How does an antibody hold a surface that mixes long, mobile, charged side chains with small hydrophobic patches? Burying a charge costs water, and something has to repay that cost. Our target is a MarR family transcriptional regulator from Velamenicoccus archaeovorus.

Here is its sequence: MSQLMPTIMRGILKRHADEVTSGEITISQYLVMEMLRRKGAMKMTQIALEMGITLPAATGLIDRLHGTKILDRLYDQDDRRVVRIHLTPKGCRLFLQLSRKREKMVKHIFGKISEEERQTYLKILRKIRDVIYEKP

And here is our starting Fv: VH: QVQLQQSGAELARPGASVKLSCKASGYRYIGVTFNWVKQRTGQGLEWIGEIDVTHDDTYYNEKFKGKATLTADKSSSTAYMQLSSLTSEDSAVYFCTRSDYYYPPYFLYFAYWGQGTLVTVSA VL: QAVVTQESALTTSPGETVTLTCRSSTGAVSEVHLANWVQEKPDHLFTGLIGGRGRRIPGVPARFSGSLIGDKAALTITGAQTEDEAIYFCALLLEDATVFGGGTKLTVL

Every structure and outcome you will meet is computed, with no affinity measured. Binder residues carry VH or VL, numbered sequentially along each chain, and unprefixed residues belong to the target. Each candidate is compared with the parent, the best design so far.

We begin with VH E50K + VL E31G, removing acids from CDR-H2 and CDR-L1. The starting design has no reliable placement, so their partners are unknown. The pair is predicted to destabilize the complex. The candidate cannot be placed reliably either, leaving no contacts to explain why.

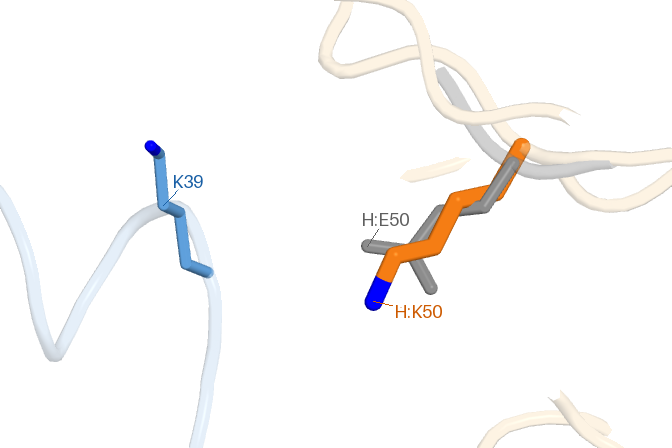
VH E50K near target K39, with the old binder overlaid on the new pose; close-ups show old side chains gray, new ones orange and target residues blue. Here and below, any dashes link polar atoms that lie close in one sampled model; the text counts only contacts that most of the models share.

Next is VH Y106F + VH L108Y in CDR-H3, again without known partners. The modelled interface binds about the same. VH F106 grazes R37 and H86, and VH Y108 brushes P89 and C92, probably too lightly to matter. We keep the starting design.

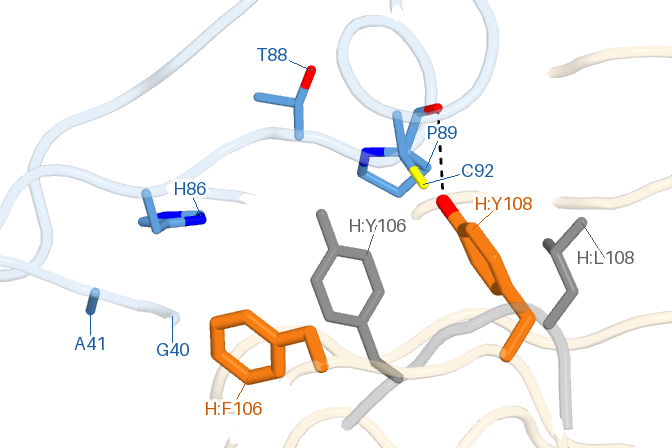
VH Y106F + VH L108Y near target G40, A41, H86, P89 and C92, with the old binder overlaid on the new pose.

Now take VH H55L + VH P105Y, in CDR-H2 and CDR-H3 of that unplaced parent. This is predicted to be a far stronger binder, and it becomes the parent. VH L55 lies against K69 and D72 and hydrogen-bonds to K69 through its backbone, while VH Y105 only skims Q77. Leucine plausibly suits the lysine's hydrocarbon stem, although losing the proline may also matter.

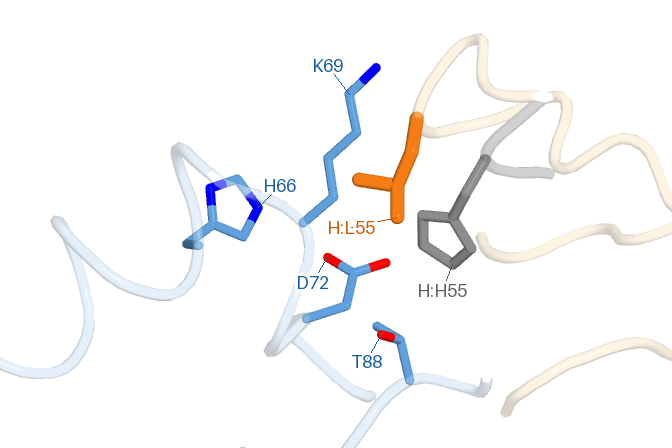
VH H55L beside target H66, K69, D72 and T88.

In VH G31Y + VL L94Y, the CDR-H1 glycine has no steady partner, and the CDR-L3 leucine lightly touches R93 and L96. Predicted binding comes out far weaker than for the parent. The pose becomes uncertain, so contacts cannot tell us why.

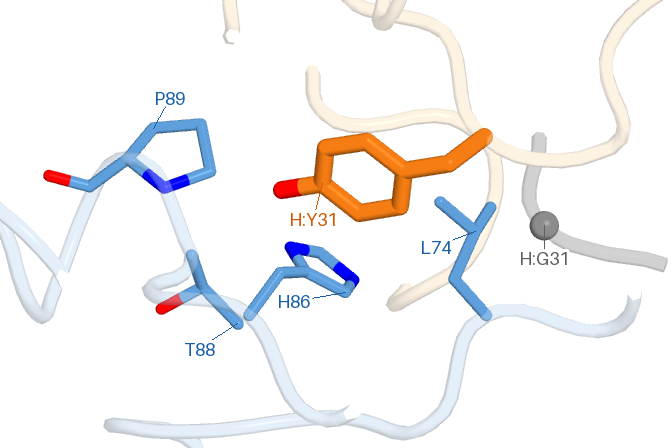
VH G31Y near target L74, H86, T88 and P89.

VH G31Y + VH D52Y replaces two residues without steady contacts. The pair boosts predicted binding, and we carry it forward. The pose shifts: VH Y31 rests on L74 and hydrogen-bonds to the Y75 backbone. VH Y52 hydrogen-bonds to D72 and H86 and covers D72, T88 and P89. Backbone bonds from VH Y103 to Y75 and Q77 are lost, but tyrosines that offer both a ring and a hydroxyl probably compensate.

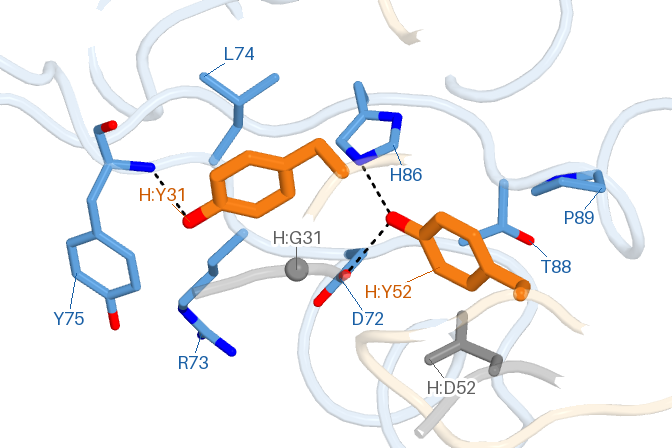
VH G31Y + VH D52Y with target D72, L74, Y75, H86, T88 and P89.

With VL L34Y + VL L94Y, we replace leucines that just reach C92 and L96, respectively. This is predicted to stabilize the complex, giving us a new parent. VL Y34 settles against C92, and the VL Y94 backbone hydrogen-bonds to R93. VH W47 also meets R93, and VH E50 meets P89, suggesting a snugger fit along that helix. Notice that VH G31Y and VL L94Y, unfavorable together earlier, now coexist, so context seems to matter.

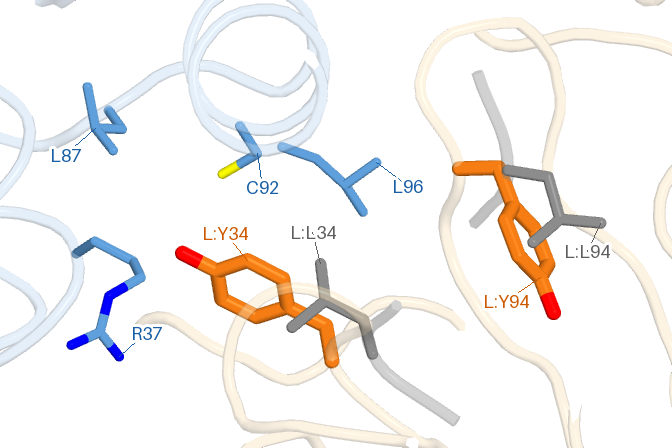
VL L34Y + VL L94Y near target R37, L87, C92 and L96.

Consider VH D57N + VH Y101I, where the aspartate leans on K69 and the tyrosine on H86. The modelled interface binds worse. Both contacts survive, so they explain little, though VH E50 leaves P89. Removing a negative charge near lysine, or a ring beside histidine, could be responsible.

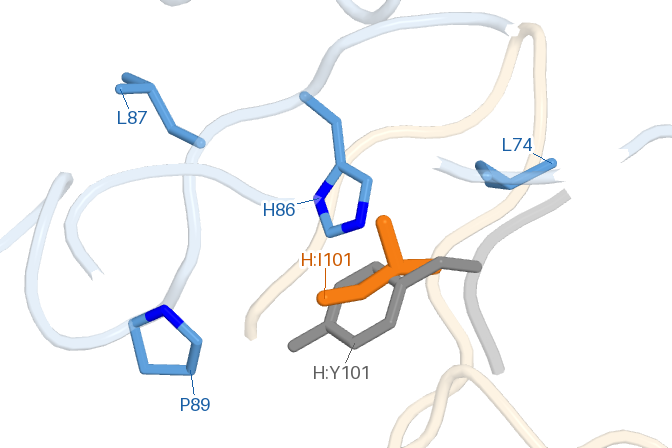
VH Y101I near target L74, H86, L87 and P89.

VL E95V + VL T98W alters CDR-L3, where the glutamate touches Q97 and forms a salt bridge with R100, and the threonine hydrogen-bonds to R93. We get a weaker predicted binder. VL V95 contacts L96, Q97 and R100, but VL W98 finds no steady partner. The added hydrophobic contact apparently cannot replace polar bonds to these arginines.

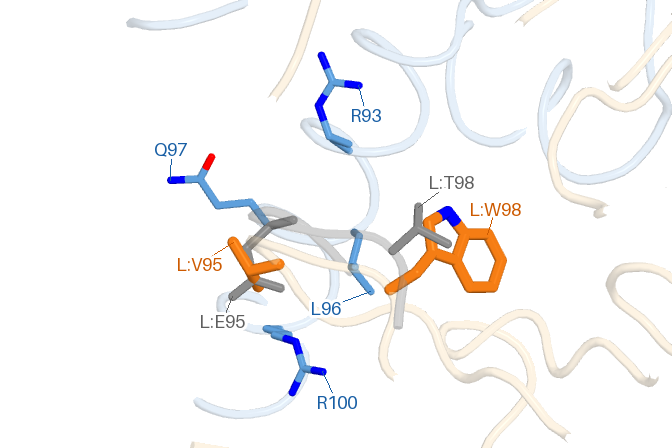
VL E95V + VL T98W with target R93, L96, Q97 and R100.

Now VH E50D + VH L55E. The glutamate touches P89 and pairs with R93, while the leucine lies on K69 and D72. Computed binding comes out far weaker. VH D50 keeps the salt bridge but misses P89. VH E55 gains a salt bridge to K69, yet brings its charge close to D72. Repulsion and lost packing probably outweigh the new ion pair.

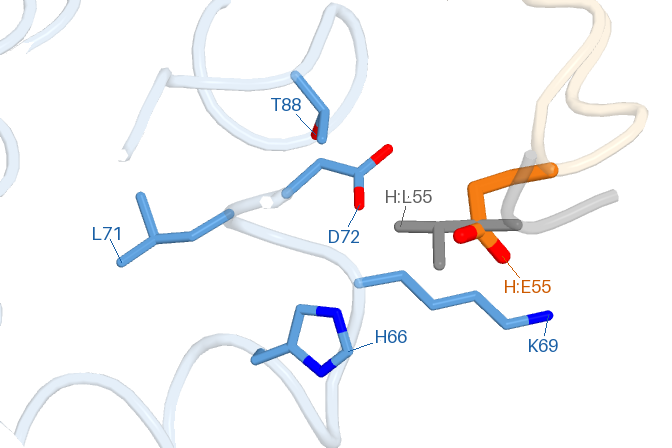
VH L55E among target H66, K69, L71, D72 and T88.

In VH Y106F + VL Y94W, the first tyrosine covers G40, A41 and L74, and the second bonds to R93 through its backbone. The pair reduces predicted binding. VH F106 retains only G40, and VL W94 has no steady contact. The missing hydroxyl may matter in this pose, or the bulkier indole may displace its loop.

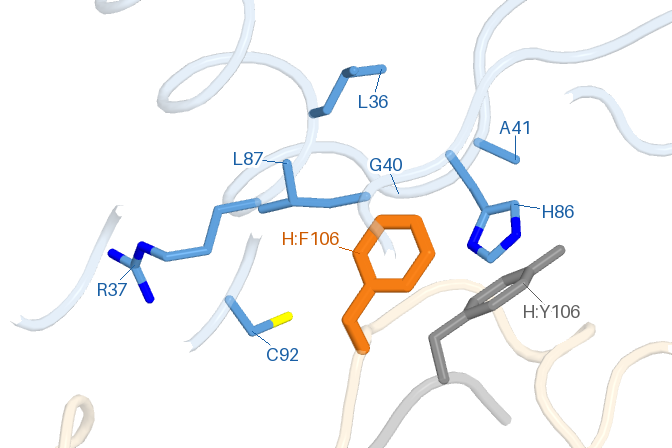
VH Y106F near target R37, G40, A41 and H86, with the old binder overlaid on the new pose.

VH Y59F + VL L93Q changes two residues lying against R93, the leucine also touching C92. The predicted effect is to destabilize the complex. VH F59 stays on R93, whereas VL Q93 leaves both partners and merely grazes L96. I suspect the polar amide suits this patch poorly, though the mutations are not tested separately.

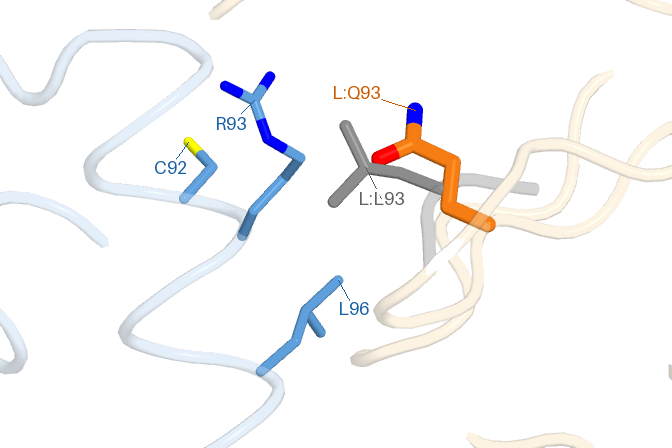
VL L93Q beside target C92, R93 and L96.

For VH Y29H + VL T98E, the tyrosine rests on Q77 and the threonine hydrogen-bonds to R93. The modelled interface binds far worse. VH H29 hardly reaches Q77, and VL E98 makes no steady contact, despite a charge complementary to arginine. As with tryptophan there, threonine's bond disappears, suggesting that its short reach fits the space.

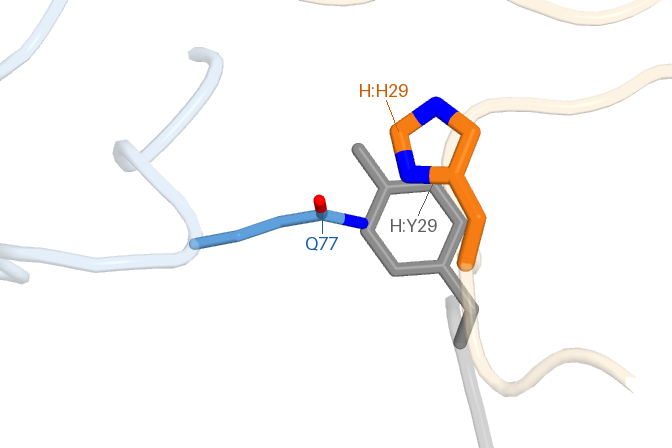
VH Y29H beside target Q77.

Next, VL V32D + VL Y94T. The valine touches R37, F95 and L96, and the tyrosine has its backbone bond to R93. This is predicted to be about as effective a binder, so the parent stays. VL D32 gives up L96 but forms a salt bridge with R37, perhaps an even trade. VL T94 preserves the backbone bond, which evidently needs no ring.

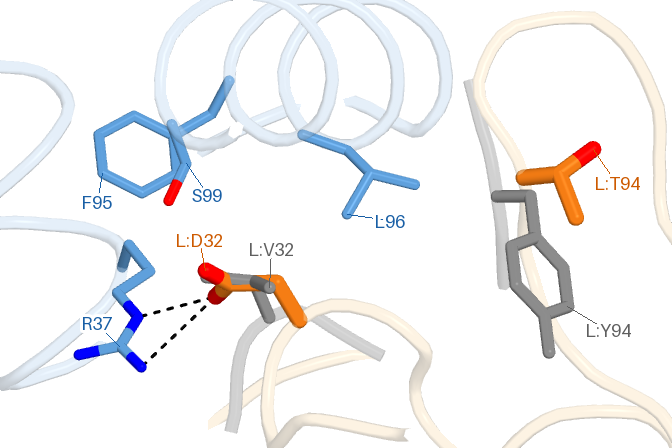
VL V32D + VL Y94T near target R37, F95, L96 and S99.

VH Y31D + VL L93S replaces the tyrosine on L74 and the leucine on C92 and R93. Predicted binding comes out far weaker, and no dependable pose remains. Small polar groups plausibly leave those hydrophobic surfaces uncovered, but we have no contacts to check.

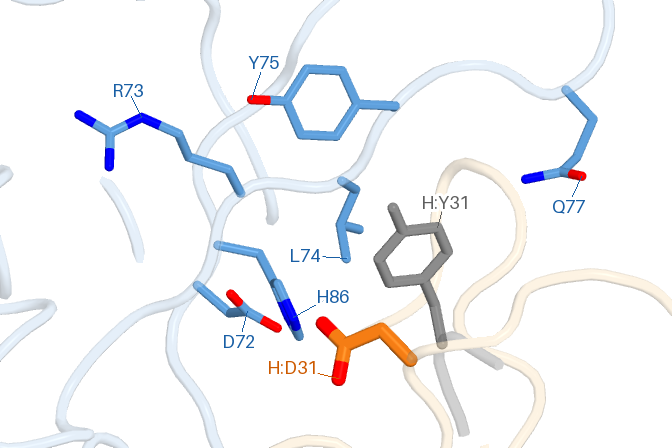
VH Y31D near target D72, L74, Y75 and H86, with the variant overlaid on the earlier design's pose.

Take VH Y29F + VH E50D, changing the tyrosine on Q77 and the glutamate that meets P89 and R93. The pair sharply reduces predicted binding. VH F29 loses steady contact. VH D50 again keeps its salt bridge and loses P89, while VH W47 leaves R93. Both candidates with this aspartate fare badly, hinting that length matters alongside charge, although each carries another mutation.

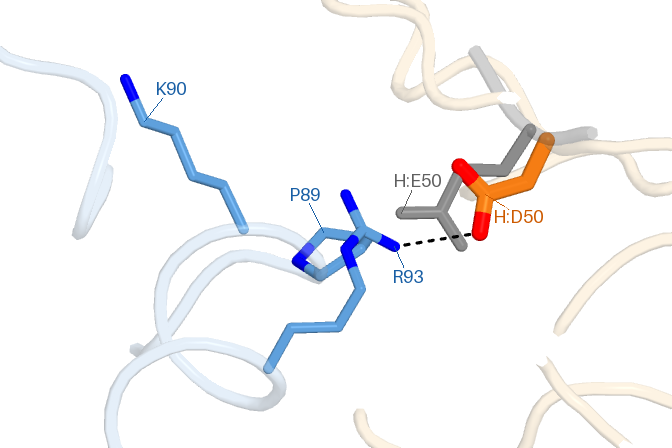
VH E50D with target P89, K90 and R93.

In VH Y52H + VL Y94E, the first tyrosine spans D72, H86, T88 and P89, and the second supplies the backbone bond to R93. The change is predicted to destabilize the complex severely. VL E94 keeps that bond, but VH H52 only brushes D72, and the CDR-H1 contacts with Q77, L74 and P89 go. Histidine is probably too short to do tyrosine's job here.

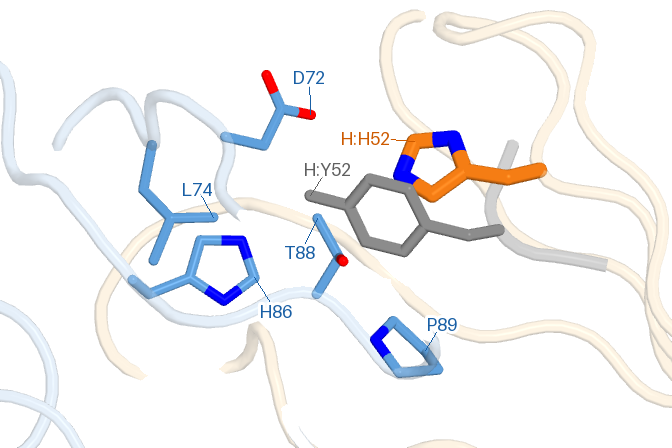
VH Y52H near target D72, L74, H86, T88 and P89.

VH T33R + VL Y94V replaces a threonine resting on P89, along with that same VL tyrosine. The modelled interface binds far worse, and its placement becomes unreliable. Since similarly sized threonine appears tolerated at VL position 94, crowding by the new arginine is a reasonable suspicion, without contacts to confirm it.

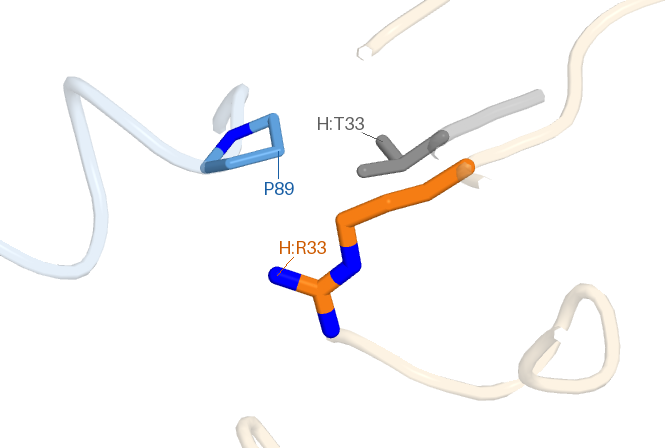
VH T33R beside target P89.

So the best design is the parent we have been keeping, with VH G31Y + VH D52Y + VH H55L + VH P105Y + VL L34Y + VL L94Y. It has a confidently modelled interface and is predicted to bind far better than the start.

Its sequence is: VH: QVQLQQSGAELARPGASVKLSCKASGYRYIYVTFNWVKQRTGQGLEWIGEIYVTLDDTYYNEKFKGKATLTADKSSSTAYMQLSSLTSEDSAVYFCTRSDYYYPYYFLYFAYWGQGTLVTVSA VL: QAVVTQESALTTSPGETVTLTCRSSTGAVSEVHYANWVQEKPDHLFTGLIGGRGRRIPGVPARFSGSLIGDKAALTITGAQTEDEAIYFCALLYEDATVFGGGTKLTVL

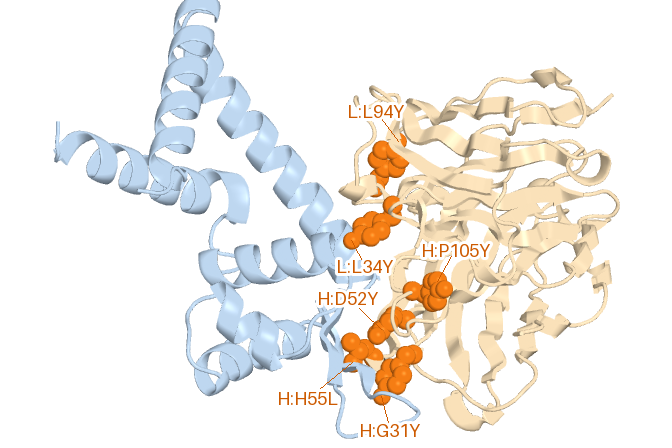
The whole final complex, target pale blue and binder pale orange, with side chains that differ from the start as orange spheres.

What does this target want? Remembering that mutations always came in pairs, the predictions favor tyrosine at VH 52, bonding to D72 and H86 while covering T88 and P89. Around it they favor tyrosines at VH 29, 31 and 106 against Q77, L74 and G40, compact threonine at VH 33, and leucine at VH 55 across K69 and D72.

Along the helix, they favor VL Y34 and VL L93 on C92, with R93 held by VH E50, VL T98 and the backbone at VL 94, and R100 paired with VL E95. They argue against an acid beside D72, a shortened VH E50, bulk at VH 33 or VL 98, and small polar replacements for the residues covering L74 and C92. On this charged surface, a salt bridge seems useful only when the packing around it survives.